Designing a minibinder for a PEP-CTERM sorting domain-containing protein

A phenylalanine perched in a loop just after two aspartates marks this site on a PEP-CTERM sorting domain-containing protein from the Alteromonas/Salinimonas group. Nearby lie largely hydrophobic strands and further loops.

Target sequence: MDIKALVAFAALFLSAQANANFITNGDFQTCDFSGWSLDSDGFGAPADTSDFAIVDNAGQCSAQLSTNNLIPDGISNSLFTQLNLSGVANGTKLDLSFDWLFSGFDLQSDDFSDAFFVLLNNGIDVETLLFGYEDGSGTFSTQIDNTYDGYYLEFMLAPGYNIESFSSTFTFDNVSLTESADVPAPQTSLLLALGLGVLALRRKHVAK

Starting binder, 72 residues: DEEKEFRNKVLKKFKEKYSPEVLNPSFIKFLKAIILLAFAKGIDKEKIEKVLEQYAEADEREVEKKKDDDDD

Folding the sequences together gives this model.
């Protein structure tokens, strides 16, 4: 048995022991919206879903919102998923993160441009995590706790005031919600795997 | 802070003017988001309120369309 193959195999197991992700299909590996709900204007999924797209870039699928079909009387398009934190102990902290990209064609427009929002929403309380109205991209990270059990995590694109030429897009991916690092990590397994690897390498190299 | 005071004042005013069907949770979510955006861009409060009334009237038309579709 090759010692290098054993160390690589152990590393794969250590990687597989990452914290459970509370977001279903947050990386959009299914290349569809499984685990997510669509909403137009608060009336649920529209008949024409072309404003809700999966963007495939060399096998890397991401979610994209646009505003093309909101034209008649639209106020927003959203993709959202419900947080189920009922199994999480009170006071537990969770790390929320996602990658995002906003592209607005009307950047020099009037007072009310297209805008994107990321919300925690339970139908009564709305908390804005991130919003913007200028072209940009990044990785957003924050910490929440288990009191957000039952909230919807919502990615929203709203058209601006004079919507006659809107064509903005809001793209997001790698939506992740995991318990923060104070959960017992597989650090003991990592140290044991590294220790076993070092001992195996020392046996091979003890030719002095 | 000033944004939260304005938001609460507008919502109170709108609850007196518009029905709960018009001021549904999705529309209230949208109003709060637009007010936050408008304050971030420094838009005048009188213009903000005028635009929000236009959104409320548009939502009222959508509610009336849904009511007509659901009647009978």
């Amino acid at each position: 048995m090759d010692i290098k193959a054993l160390v690589a195999f152990a590393a794969l197991f250590l990687s597989a022991q990452a914290n459970a992700n509370f977001i279903t299909n947050g990386d959009f590996q299914t290349c569809d919206f499984s685990g997510w709900s669509l909403d137009s204007d608060g009336f649920g999924a529209p008949a024409d879903t072309s404003d809700f797209a999966i963007v495939d870039n060399a096998g890397q699928c991401s979610a994209q919102l646009s505003t093309n079909n909101l034209i008649p009387d639209g106020i927003s398009n959203s993709l959202f998923t419900q947080l189920n934190l009922s199994g999480v102990a009170n006071g537990t902290k969770l790390d929320l993160s996602f990658d995002w990209l906003f592209s607005g064609f009307d950047l020099q427009s009037d007072d009310f441009s297209d805008a994107f929002f990321v919300l925690l929403n339970n139908g009564i309380d709305v908390e804005t995590l991130l919003f913007g109205y200028e072209d940009g991209s990044g990785t957003f990270s924050t910490q929440i706790d288990n009191t957000y059990d039952g909230y919807y995590l919502e990615f929203m694109l709203a058209p601006g005031y004079n919507i006659e030429s809107f064509s903005s897009t809001f793209t997001f991916d790698n939506v992740s919600l995991t318990e923060s690092a104070d959960v017992p990590a597989p650090q003991t397994s990592l140290l044991l795997a590294l220790g076993l690897g070092v001992l195996a390498l020392r046996r091979k190299h003890v030719a002095k | 802070d000033e944004e939260k005071e304005f938001r609460n004042k507008v919502l109170k005013k709108f609850k007196e003017k518009y029905s709960p069907e018009v001021l549904n949770p999705s529309f209230i979510k949208f109003l709060k988001a637009i007010i936050l955006l408008a304050f971030a861009k420094g838009i005048d409060k009188e213009k903000i309120e005028k635009v929000l009334e236009q959104y409320a009237e548009a939502d009222e038309r959508e509610v009336e369309k849904k009511k007509d579709d659901d009647d009978d």

Every structure and outcome here comes from computer prediction, and none has been measured. Each candidate adds mutations to the running best, initially the starting binder, and is compared with it.

What do p.Leu36Phe and p.Gln54Ser do, in the binder's second and third helices? Result: The candidate comes out behind in the prediction. Neither it nor the starting binder is placed reliably on the target, so contacts cannot explain why.

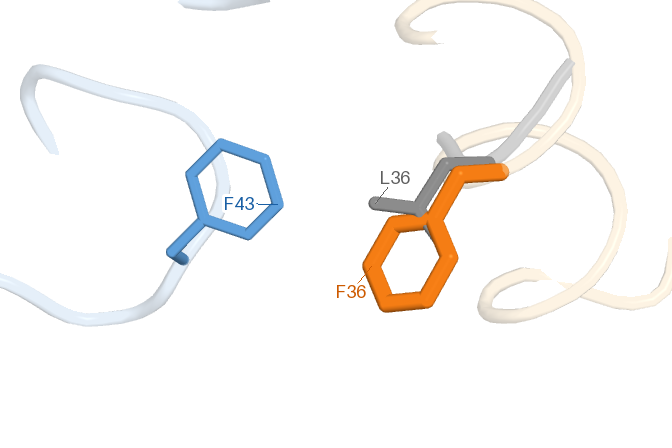
Mutation p.Leu36Phe near target Phe43, with the old binder overlaid on the new pose, the old side chain gray, the new orange and target residues blue. Throughout, dashed lines are the polar contacts of just the one model drawn; the text goes by what most predictions agree on, which may be fewer bonds.

What about p.Ala33Leu, in the second helix? Result: The modelled interface improves greatly, and this becomes the running best. The binder now has a well-defined position, with Leu33 against target Phe117, Leu119 and Met156. Leucine probably reaches a hydrophobic patch that alanine is too short to cover.

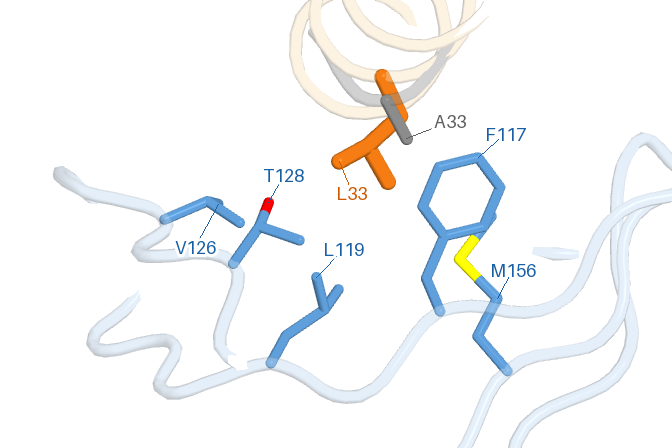
Mutation p.Ala33Leu with target Phe117, Leu119 and Met156.

How do p.Gln54Ile and p.Glu62Ile affect the third helix? Result: The candidate is predicted to bind more tightly, and both are kept. Ile54 still touches target Tyr161, without glutamine's hydrogen bond. Glu62 sat near the like charge of target Asp73; Ile62 instead contacts target Asp41, Phe43 and Asp73 through Ile75, while binder Arg61 gains a salt bridge to Asp73. Relieved repulsion is plausible, though neither mutation is tested alone.

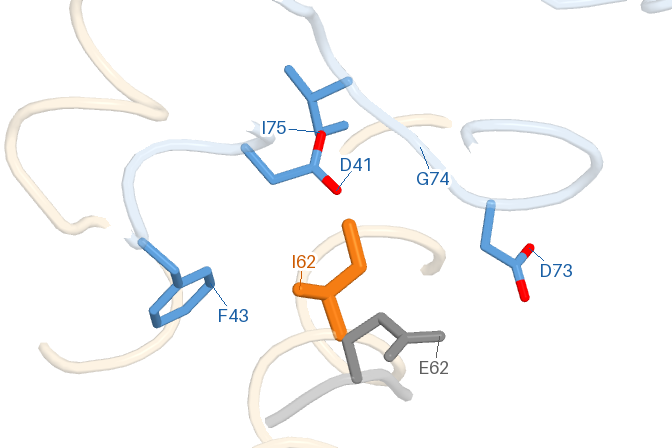
Mutation p.Glu62Ile with target Asp41, Phe43, Asp73 and Ile75, the old binder overlaid on the new pose.

What follows from p.Ile34Tyr with p.Arg61Met? Result: The modelled interface deteriorates sharply. Tyr34 meets target Phe112 as isoleucine did, but neutral Met61 loses the salt bridge to target Asp73 and makes no lasting contact. The missing charge may matter, as may tyrosine's bulk.

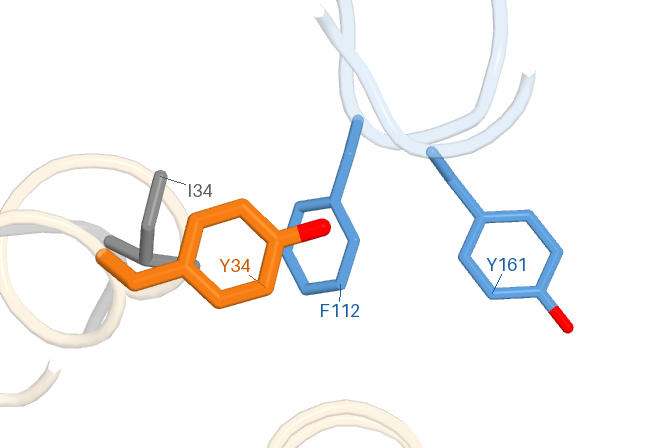
Mutation p.Ile34Tyr with target Phe112 and Tyr161.

How do p.Phe30Tyr and p.Leu36Arg fare in the second helix? Result: They fall far behind in the prediction. Tyr30 keeps target Ile75 but exchanges Ala158 for Ser76 and Met156. Leu36 touched target Thr128 and Phe131, whereas Arg36 retains only Phe131. Both add polarity to a largely greasy surface, a possible cause.

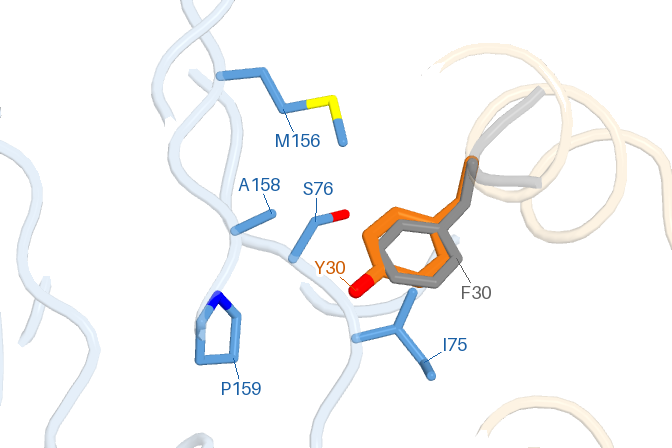
Mutation p.Phe30Tyr with target Ile75, Ser76, Met156 and Ala158.

And the two methionines of p.Phe30Met and p.Leu33Met? Result: Together they are expected to hurt badly. Met33 keeps leucine's partners, and Met30 adds target Ser76 and Met156, but binder Tyr55 loses its hydrogen bond to the backbone of target Tyr161. Flexible side chains may seat the helix less firmly despite touching more.

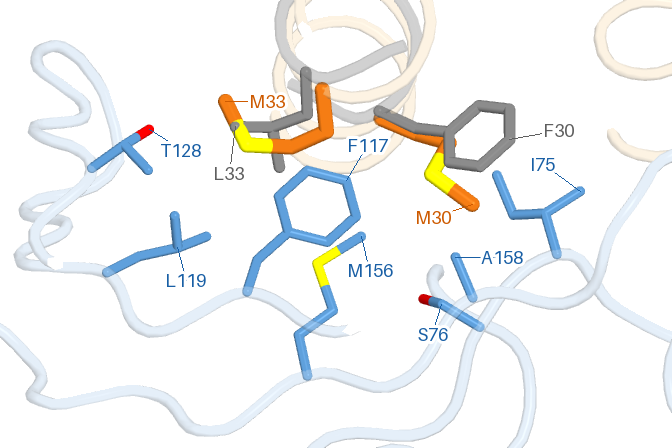
Mutations p.Phe30Met and p.Leu33Met with target Ile75, Phe117, Leu119 and Met156.

What happens with p.Lys41Arg, late in the second helix? Result: The candidate is predicted to bind much more weakly. Like lysine, arginine hydrogen-bonds to the backbone of target Asp111 and rests on Tyr133, so local contacts offer no explanation. Farther away, binder Arg61 loses its salt bridge, perhaps because the pose shifts.

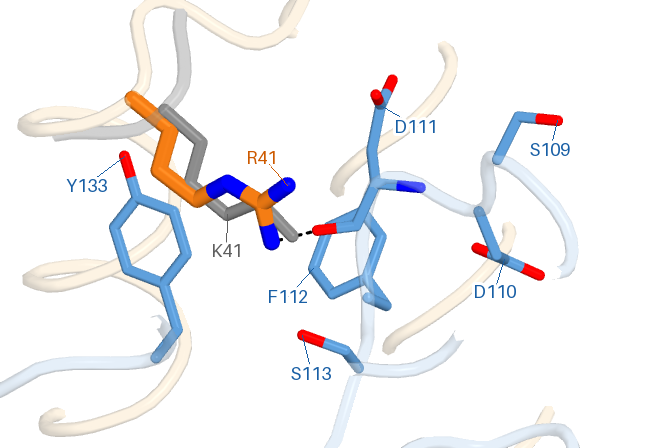
Mutation p.Lys41Arg with target Asp111 and Tyr133.

What of p.Ile43Met, p.Val51Phe and p.Arg61Asn together? Result: The modelled interface deteriorates markedly. Met43, in a binder loop, keeps target Asp111 and Phe112, and Phe51 keeps Phe112 and Tyr161. Asn61 gives up the salt bridge and merely grazes target Pro72. Binder Tyr55 also leaves Tyr161, possibly crowded by the new ring.

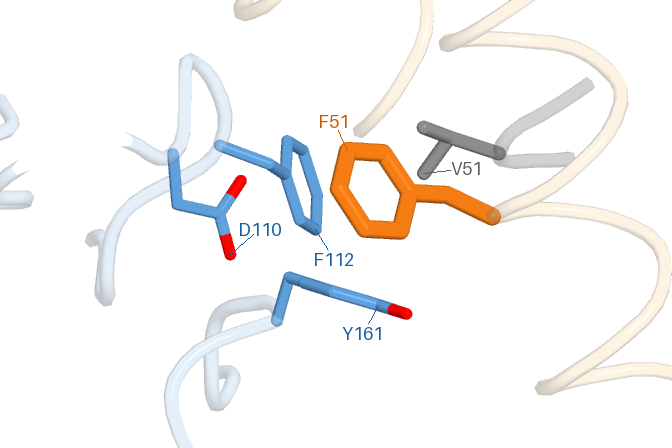
Mutation p.Val51Phe with target Phe112 and Tyr161.

What does p.Phe30Tyr do alone? Result: It comes out behind in the prediction. Tyr30 gains a hydrogen bond to target Ser76, but binder Leu37 loses target Phe131, and binder Tyr55 loses Tyr161. The hydroxyl seems to cost more than it earns. The steeper drop in the earlier pairing suggests that Arg36 added its own penalty.

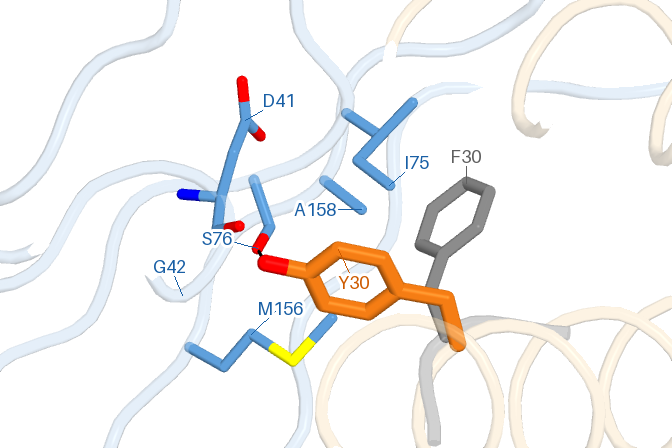
Mutation p.Phe30Tyr with target Ile75, Ser76, Met156 and Ala158.

Where do p.Leu33Pro and p.Ile43Leu lead? Result: They are expected to hurt severely. Leu33's strand contacts and Ile43's hold on target Asp111 and Phe112 give way to an uncertain placement. Proline, which disrupts helical hydrogen bonding, is the likelier cause.

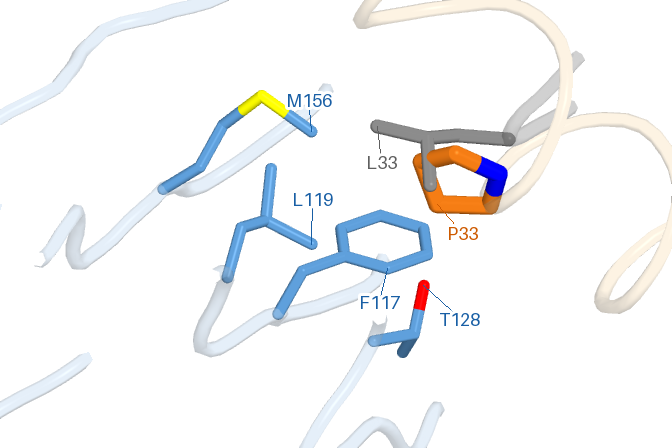
Mutation p.Leu33Pro with target Phe117, Leu119 and Met156.

How does p.Lys41Met with p.Asp44Ser compare? Result: Much weaker binding is predicted. Met41 touches target Phe112 and Tyr133 but cannot make lysine's hydrogen bond, and binder Lys47 loses its salt bridge to target Asp111. Loop position 44 makes no stable contact either way, so suspicion falls on losing lysine beside the acidic loop.

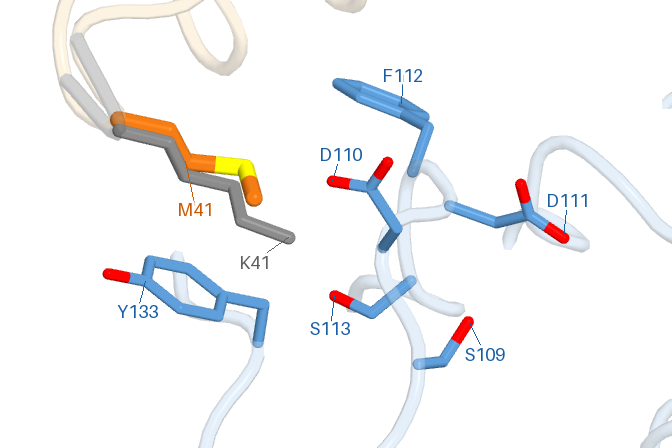
Mutation p.Lys41Met with target Asp111, Phe112 and Tyr133.

What about p.Leu33Thr with p.Ile43Leu? Result: This pair lands far behind in the prediction. The shorter Thr33 keeps target Phe117 and Leu119 but misses Met156, while Leu43 retains isoleucine's partners. Thinner coverage of the strands may contribute.

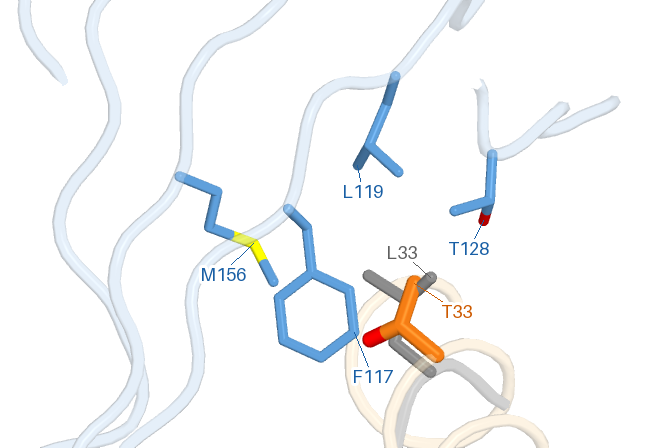
Mutation p.Leu33Thr with target Phe117, Leu119 and Met156.

What comes of p.Val51Ile and p.Ile54Lys in the third helix? Result: The modelled interface deteriorates greatly, leaving no dependable pose. Val51 had touched target Phe112 and Tyr161, and Ile54 had touched Tyr161. Extra bulk or charge beside these rings could be responsible.

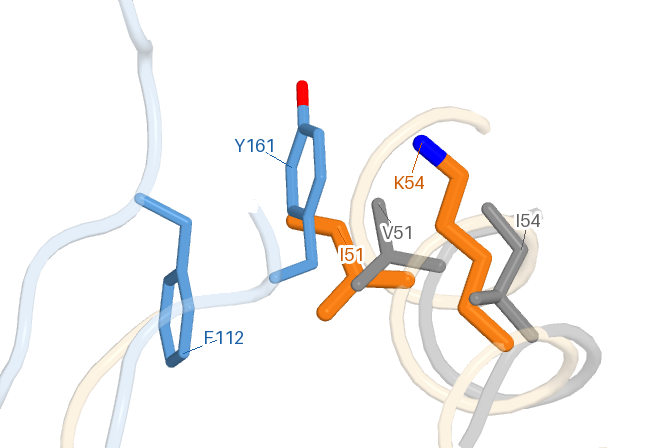
Mutations p.Val51Ile and p.Ile54Lys with target Phe112 and Tyr161.

How do p.Ile43Phe and p.Asp59Tyr perform? Result: They are expected to help and join the running best. Binder Phe43 adds target Asp110 to Asp111 and Phe112. Asp59 only brushed target Ile75; Tyr59 lies against it and hydrogen-bonds to the backbone of target Asp41. The rings plausibly extend the interface at both ends, even as binder Arg61 loses its salt bridge.

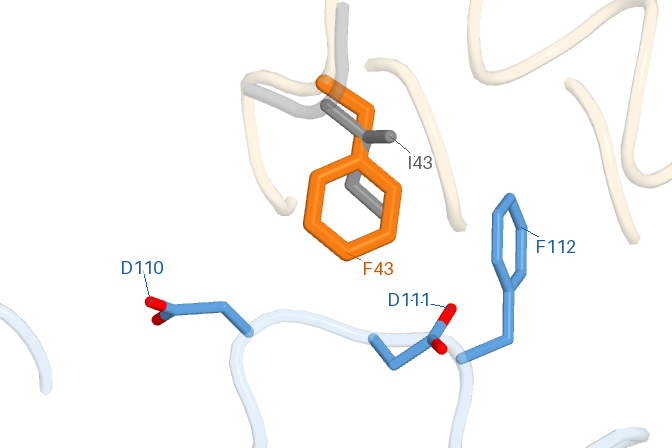
Mutation p.Ile43Phe with target Asp110, Asp111 and Phe112.

What do p.Leu33Asn, p.Ala38Gly and p.Lys66His bring? Result: The candidate comes out ahead in the prediction, and all three are carried forward. Asn33 loses target Leu119 but keeps Phe117 and Met156 and hydrogen-bonds to Thr128. Gly38 has little contact with target Phe112, while binder Leu37 gains both Phe112 and Phe117, perhaps using the freed room. His66 stays on target Phe43 and replaces a salt bridge to Asp41 with a hydrogen bond. No single mutation can be credited.

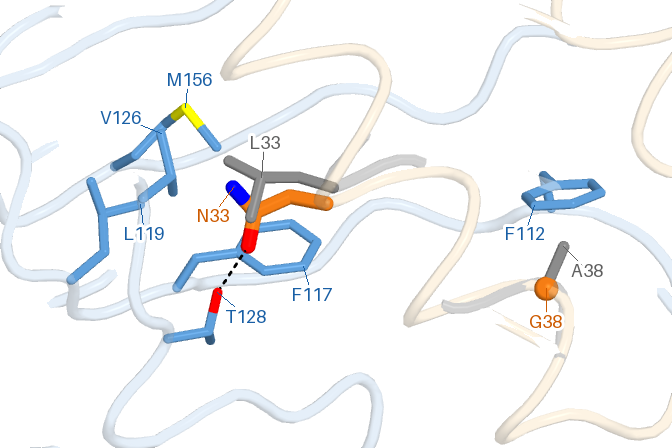
Mutations p.Leu33Asn and p.Ala38Gly with target Phe112, Phe117, Thr128 and Met156.

And p.Leu23Met, p.Asn33Thr and p.Phe43Leu? Result: The prediction is essentially unchanged, so the running best stands. Loop position 23 still has no persistent contact. Thr33 trades the hydrogen bond for contact with target Leu119, and Leu43 loses target Asp110. Thr33 and Leu43 fared poorly together earlier, but here Thr33 reaches target Met156, suggesting that context matters.

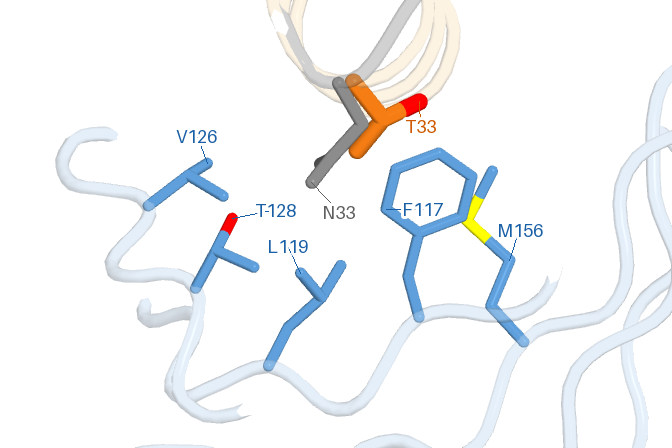
Mutation p.Asn33Thr with target Phe117, Leu119, Thr128 and Met156.

The best design overall is the fifteenth candidate, far ahead of the start in the prediction and with a confidently modelled interface: DEEKEFRNKVLKKFKEKYSPEVLNPSFIKFLKNIILLGFAKGFDKEKIEKVLEIYAEAYERIVEKHKDDDDD

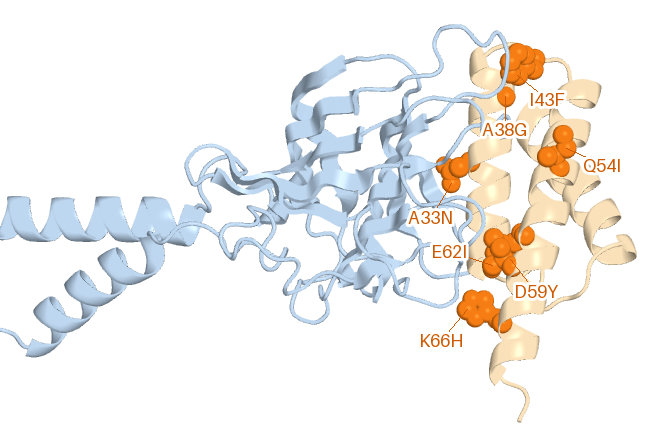
The final complex, target pale blue and binder pale orange, with side chains that differ from the start as orange spheres.

What does this target want from a binder? The predictions favor a mostly hydrophobic second helix, with binder Phe30 on target Ile75, and Leu36 and Leu37 across the strands. Position 33 does best with a medium-sized side chain reaching target Phe117 and Met156: leucine, or asparagine bonded to Thr128 in the final setting.

Around target Phe112 and Tyr161, they favor nonpolar binder residues at 34, 43, 51 and 54, with Lys41 and Lys47 meeting target Asp111 and Tyr55 bonding to the Tyr161 backbone. Binder Tyr59, Ile62 and His66 cover the loops bearing target Asp41, Phe43 and Ile75, and binder Lys65 pairs with Asp73.

The predictions argue against tyrosine at binder position 30 and replacing Lys41. From combined mutations, they also caution against proline at 33, arginine at 36, extra bulk at 51 and an acid facing target Asp73.